The target is an Imm33-like domain-containing protein.

Target sequence: MTVVSEQIKECQDQNSIPIFPLFNQMIVISEGVLEGDFVDAVRYPSPQHMTGWWLTTNLYNNDIKTLKTIHYHHLAFKRPDLIKYLALPFGFRFLSENKMIWFDEGVLS

Starting binder sequence: STAKELLRSIETAERMNEFNYAFIVFLDLIKFESEEPEEFEKIFGEKKVMDAVNAQKFVAEQDDNLGLTDEEIKKFFLDNLKILRKRLSKALS

Predicted structure:
């Protein structure tokens, strides 16, 4: 199954229309994400140059100064296990450890 | 087969000549290597062909764009995917 097909399937399972991240969009990550740790993810409404995704791990101490932005393509290369979730539209959240996906209306407000 | 799906993906990316399609096909290549490493090695294990795989990995691994435009990156991925398509076509014939 291709990457795009997996992204579409995850969105279909959530009765949602995909919003595909683009190669040069930026994504927000915490310590641990590029190292392979389990991820807690939230997709915020965002300007066009951002995917809207914020990915954090248990190493994140809620200090926003420790977050960094990287290109989507760098994240996608380092974490291919996460790609299938990343077309979920704004307001969605997921936990990579147990593959839990849900819509959080509070993210949109 | 996964190899046939990858060949079709490369052919689609070449026909569409579109930036995000070239990158998506590269992600499918990495997925194939991860899921079927023995079959991947049988098809792409020749040095010249692996050089094309590794060049794409190197570019994707960088946190910046190496000073390249979107069009230059697109051309880079498509040129390297062409090498892989020719090898796939031979392996599947």
């Amino acid at each position: 199954m291709t990457v795009v097909s997996e992204q579409i399937k995850e969105c279909q399972d959530q009765n949602s229309i995909p919003i595909f991240p683009l190669f040069n969009q930026m994504i927000v990550i915490s310590e641990g994400v590029l190292e392979g740790d389990f991820v807690d993810a939230v997709r915020y409404p965002s300007p066009q140059h951002m995917t809207g995704w914020w990915l954090t791990t248990n190493l994140y101490n809620n200090d926003i100064k420790t977050l960094k932005t990287i290109h989507y393509h760098h994240l996608a290369f380092k974490r291919p296990d996460l790609i299938k979730y990343l077309a979920l539209p704004f307001g969605f959240r997921f936990l990579s450890e147990n593959k839990m996906i849900w819509f959080d209306e509070g993210v949109l407000s | 087969s996964t190899a046939k799906e990858l060949l079709r993906s490369i052919e689609t990316a070449e026909r569409m000549n579109e930036f995000n399609y070239a990158f998506i096909v590269f992600l499918d290549l990495i997925k194939f290597e991860s899921e079927e490493p023995e079959e991947f090695e049988k098809i792409f294990g020749e040095k010249k062909v692996m050089d094309a795989v590794n060049a794409q990995k190197f570019v994707a691994e960088q946190d910046d764009n190496l000073g390249l435009t979107d069009e230059e990156i697109k051309k880079f991925f498509l040129d390297n995917l062409k090498i892989l398509r020719k090898r796939l076509s031979k392996a599947l014939s």

Every structure and binding outcome described here was computed, not measured in an experiment.

The first design made the loop mutation D63E in the binder, which left predicted binding about where it was. Aspartate had rested against target I70 and H74, with its backbone hydrogen-bonded to target H71. The longer glutamate lost I70 but kept the H74 contact and the backbone bond, which may be why little changed. The starting sequence remained the reference, the best design so far.

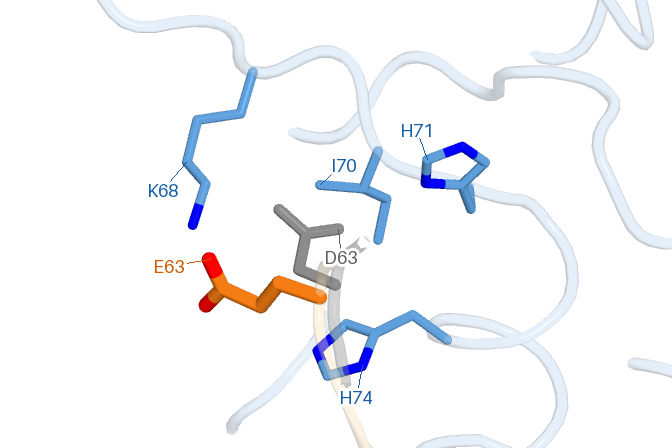
Binder D63E beside target K68, I70, H71 and H74, with the old side chain in gray, the new one in orange and target residues in blue. Only one of the repeated predictions is pictured each time, with dashes for its possible hydrogen bonds; the text follows the consensus of the predictions, so the two can differ.

As a result of E41K, K42S and E61G together, predicted affinity was neither gained nor lost to any clear degree. Binder positions 41 and 42, in helix 3, had no stable contact with the target before or after. In helix 4, glycine gave up the packing of E61 against target F77 but retained the backbone hydrogen bond to target H74. The reference stayed the same.

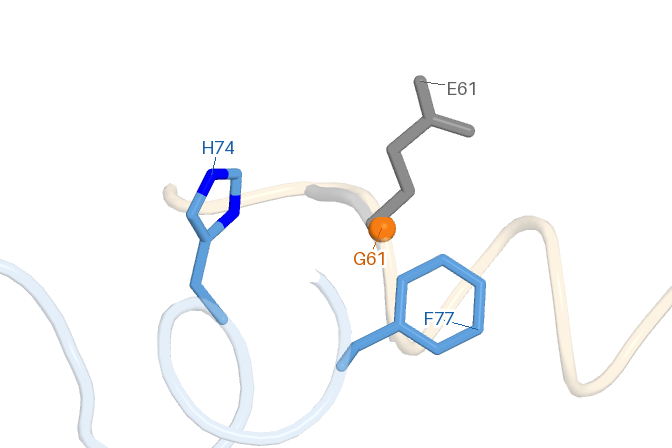
Binder E61G with target H74 and F77.

Computationally, the binder carrying E61G alone bound far more favorably than the reference, and replaced it. Again the backbone bond to target H74 survived and the side-chain contact with target F77 disappeared. Removing a charged group from beside that aromatic ring may have let the binder settle differently: its F19, N20 and I24 gained contacts with target N24, F23 and V3, respectively, although its F23 and L27 lost some packing. By comparison, E41K, K42S or both had apparently cancelled the benefit in the previous design.

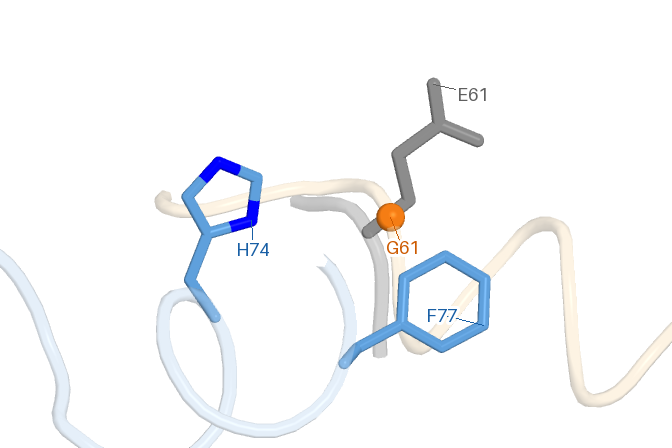
Binder E61G as a single mutation, beside target H74 and F77.

Predicted affinity following I30L, in helix 2, turned out much lower. Isoleucine had made no lasting target contact, whereas leucine reached target F77. Packing shifted along the helix, with binder L27 gaining target V3 and I83 while binder N20 and I24 lost their packing against target F23. The added contact may have pushed the helix out of a better position, and the mutation was dropped.

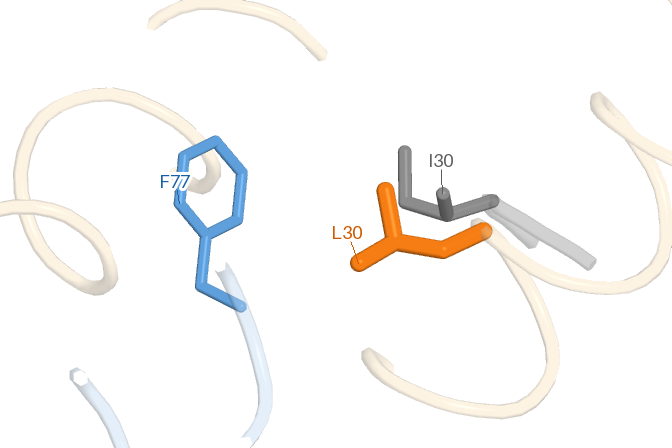
Binder I30L next to target F77.

When N20T was introduced, the computed verdict was a large impairment. Binder N20, also in helix 2, had lain against target L22 and F23 and hydrogen-bonded to the backbone of the latter. Threonine held none of these contacts. Although polar, it is shorter and branches close to the main chain, so it probably could not reach where the amide had. Asparagine stayed.

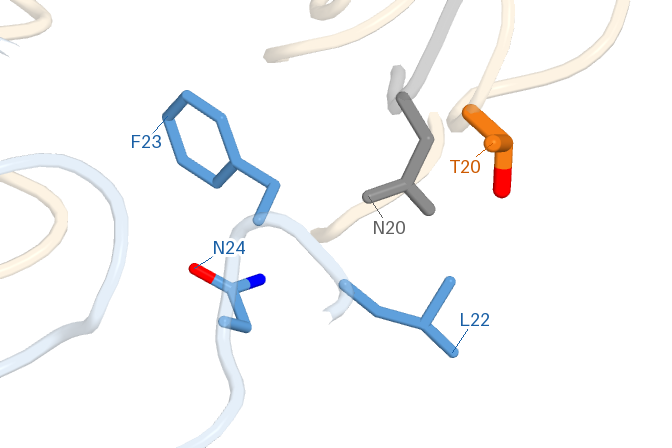
Binder N20T with target L22, F23 and N24.

D28L in binder helix 2 greatly weakened predicted binding. Aspartate had touched target T2 and hydrogen-bonded to the backbone of target V3. A carboxylate suits the exposed backbone NH groups at the start of a helix, and leucine cannot accept such a bond. That explanation is an inference from the old contacts alone, since the mutant could not be placed reliably on the target. D28 was retained.

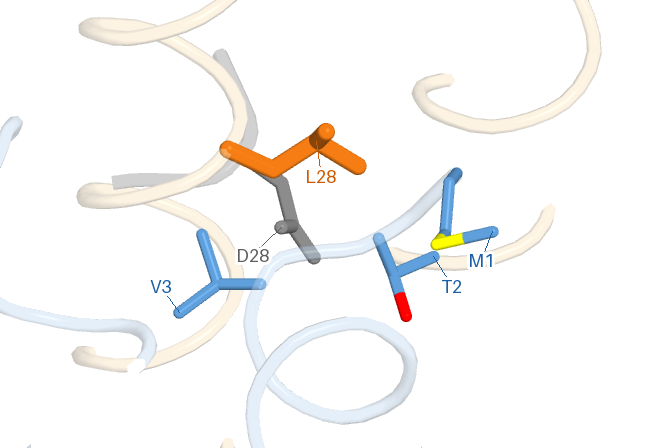
Binder D28L near target M1, T2 and V3.

As a result of S1I, K4E and L27I, predicted affinity was gained, and this design became the reference. At the binder's N-terminus, I1 packed against target T2 where serine had had no regular partner, and binder E5 gained a hydrogen bond to the backbone of target M1. Position 4 stayed out of contact. In helix 2, I27 kept target A76 and exchanged target F23 for I83. Because the mutations arrived together, none could be credited individually.

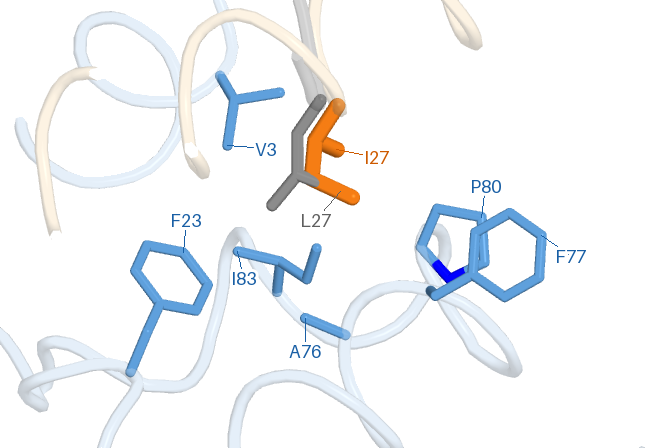
Binder L27I among target V3, F23, A76, F77, P80 and I83.

The binder carrying S9L, in helix 1, was computed to bind comparably to the reference. Serine had only grazed target T2, and leucine packed against it more fully. Meanwhile, binder E5 lost its bond to target M1, and binder I27 lost target I83. Gains and losses may have balanced, and S9L was not carried forward.

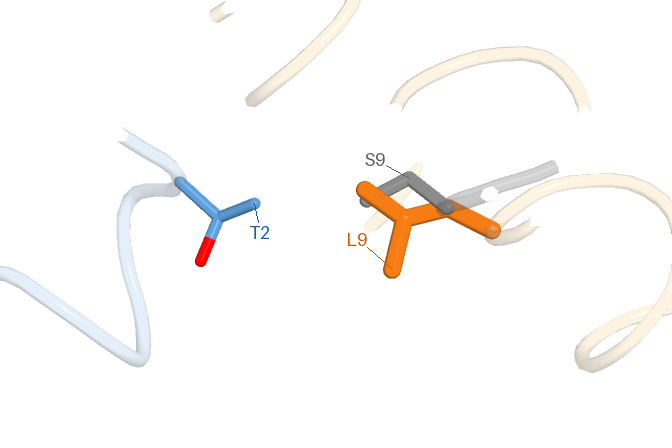
Binder S9L beside target T2.

Modelled affinity following N20L turned out far lower. Leucine is close to asparagine in size, but its side chain cannot form hydrogen bonds. It left target L22 and F23 for target F20, and binder F19 and I24 also lost contacts with that target loop. Together with the threonine result, this suggested that the site needed both the reach and the polarity of asparagine. The reference was unchanged.

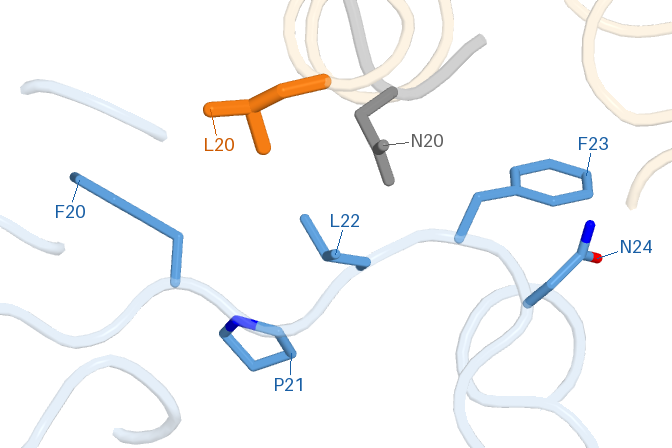
Binder N20L with target F20, P21, L22, F23 and N24.

With G61A introduced, the predicted verdict was impairment, so glycine stayed. G61 had only brushed target H74 and F77, while the added methyl group packed against F77. Some contacts formed elsewhere, but binder F19, N20 and I24 lost packing around target F23 and N24. Since both glutamate and alanine fared worse than glycine, side-chain bulk now seemed a likelier problem here than charge alone.

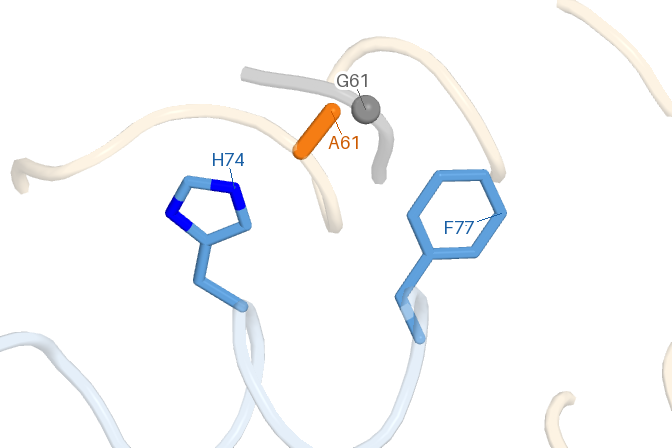
Binder G61A beside target H74 and F77.

V25A in binder helix 2 strengthened predicted binding and joined the reference. Neither valine nor alanine made a persistent target contact. Elsewhere, binder I1 gained target M1 and binder I27 gained target V3 and F23, while binder I24 lost target V3. Alanine is smaller and favors helices more than valine does, so it may have helped through the binder's own fold, but the contacts did not establish a cause.

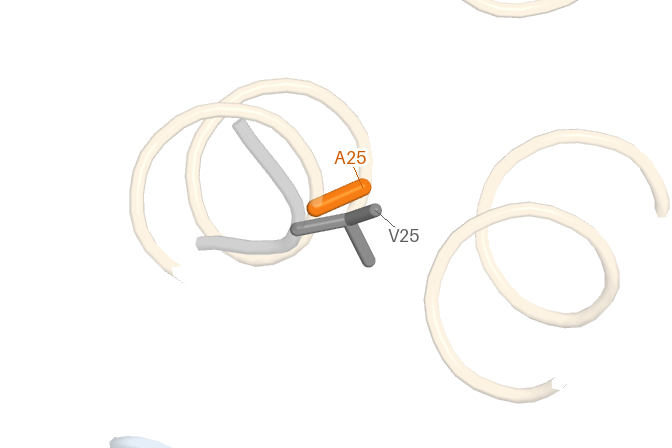
Binder V25A, with no target residue near enough to be drawn.

As a result of N20R and I24V, a great deal of predicted affinity was lost. The long arginine merely skimmed target F20, giving up asparagine's packing and its bond to the backbone of target F23. The smaller valine at position 24 kept target V4 but no longer reached target F23. The result fitted the earlier losses at position 20, though I24V could have contributed. Neither mutation was kept.

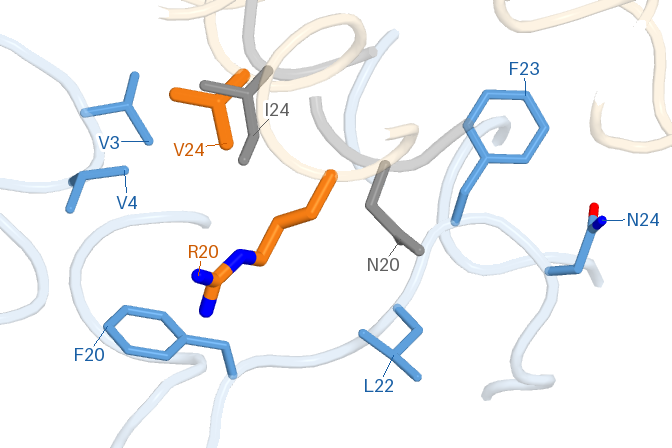
Binder N20R and I24V with target V3, V4, F20, L22, F23 and N24.

Computationally, the binder carrying I1M, E5D and D70K bound unfavorably compared with the reference, and was set aside. The new methionine kept target T2 but lost target M1, and the shorter D5 did not preserve glutamate's bond to the backbone of that same residue. In helix 5, lysine lost the hydrogen bond that D70 had made to target N24. Any of these losses could have mattered.

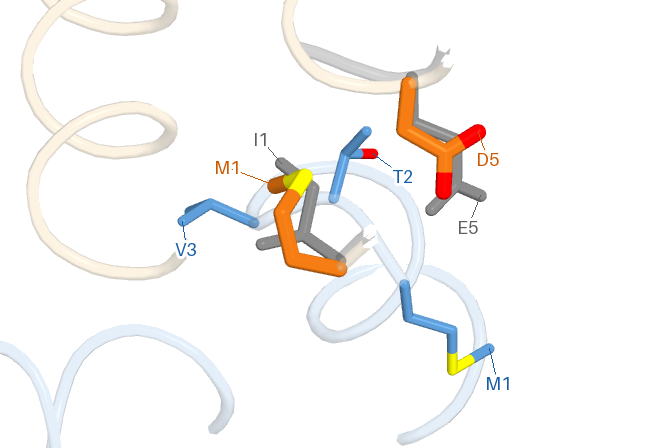
Binder I1M and E5D near target M1, T2 and V3.

Expected affinity following N20Y, I24L and F26V turned out much lower. Tyrosine hydrogen-bonded to target Q7 and lay against target F20, in place of asparagine's contacts with target L22 and F23. Binder L24 kept target V4 but lost target F23, and V26 lost the contact that phenylalanine had made with target F77. The new bond apparently could not offset these combined changes along helix 2, and the reference stood.

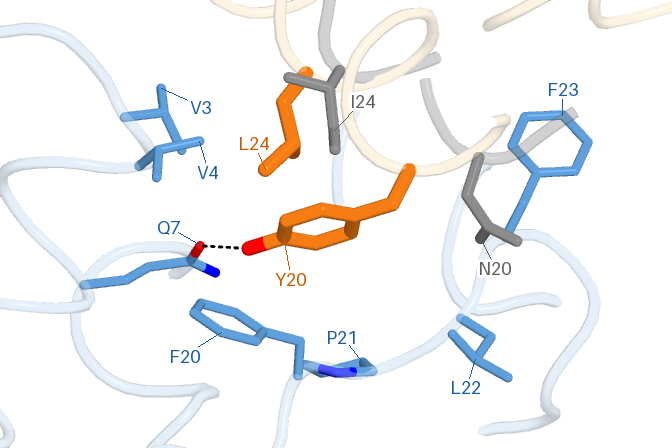
Binder N20Y and I24L among target V3, V4, Q7, F20, P21, L22 and F23.

When F19Y, N20Y and D63H were introduced, the computed verdict was again a large impairment. Binder Y19 kept target F23 but lost target N24, and Y20 made only glancing contacts. H63 retained its backbone bond to target H71 and its packing against target H74, but lost target I70 and aspartate's side-chain bonding to H71. Replacing N20 was a plausible cause, although this design did not isolate it. None of the mutations was adopted.

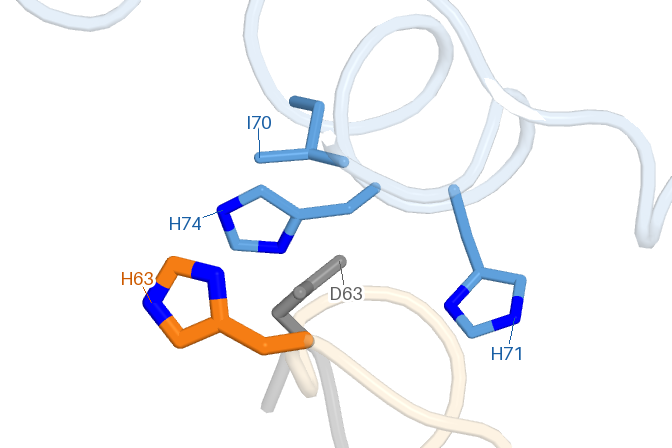
Binder D63H with target I70, H71 and H74.

F19L and I27L in binder helix 2 strengthened predicted binding, and both were kept. L19 still packed against target F23, though no longer against target N24. The restored L27 held target V3 and A76 and traded target F23 for I83. Between these positions, binder F23 gained target Y72 and A76, while binder D28 gained packing against target V3. The leucines may have seated the helix better on this largely nonpolar surface, but their separate effects were unknown.

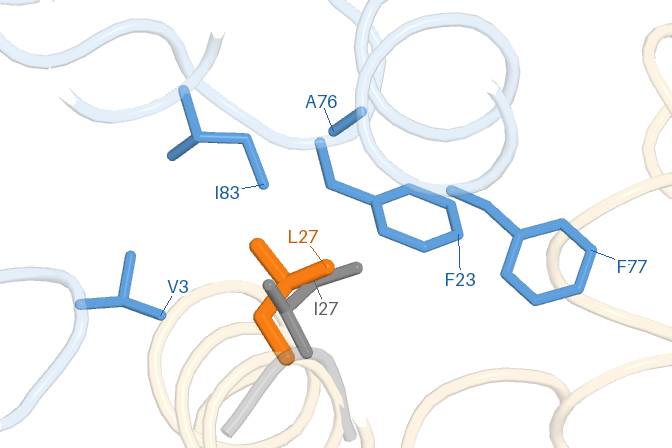
Binder I27L among target V3, F23, A76, F77 and I83.

This last design was the best overall and was predicted to bind far better than the start. It carried S1I, K4E, F19L, V25A and E61G, with position 27 back at leucine, and its interface was modelled with confidence.

Final binder sequence: ITAEELLRSIETAERMNELNYAFIAFLDLIKFESEEPEEFEKIFGEKKVMDAVNAQKFVAGQDDNLGLTDEEIKKFFLDNLKILRKRLSKALS

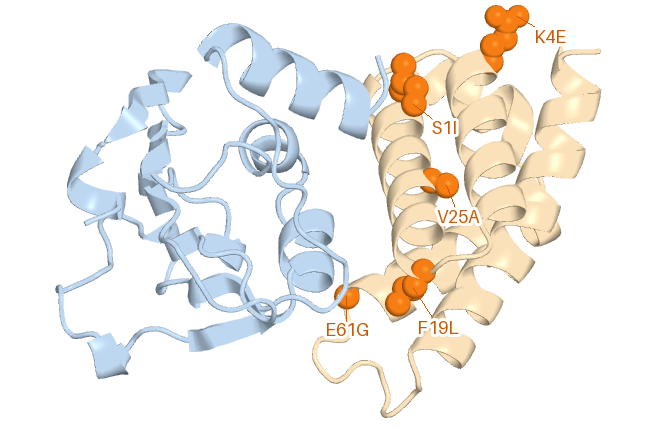
The whole final complex, with the target in pale blue, the binder in pale orange and side chains that differ from the start as orange spheres.

Against this target, the predictions favored a hydrophobic face on binder helix 2. Binder L19 and F23 met target F23, helped by binder I73 and F77 from helix 5, and binder F23 also reached target Y72, H73 and A76. Binder I24 covered target V4, the aromatic F26 met target F77, and L27 lay against target V3, A76 and I83. Both leucine and isoleucine at position 27 appeared in improved designs.

Around that face, the predictions favored precisely placed polar groups, above all binder N20 and D28, which bonded to the target backbone at F23 and V3. The best design also kept binder K31 in a salt bridge with target E6, binder D63 at target H71 and H74, and binder N65 and D70 at target N24. Binder I1 and E5 engaged the target's N-terminus. Of these supporting positions, only 63 was changed alone, and it tolerated glutamate.

Finally, the predictions favored small residues at binder positions 61 and 25: glycine facing target F77, and alanine away from the interface. They argued against replacing N20, making position 28 hydrophobic, or pressing toward target F77 with leucine at position 30 or a side chain at position 61.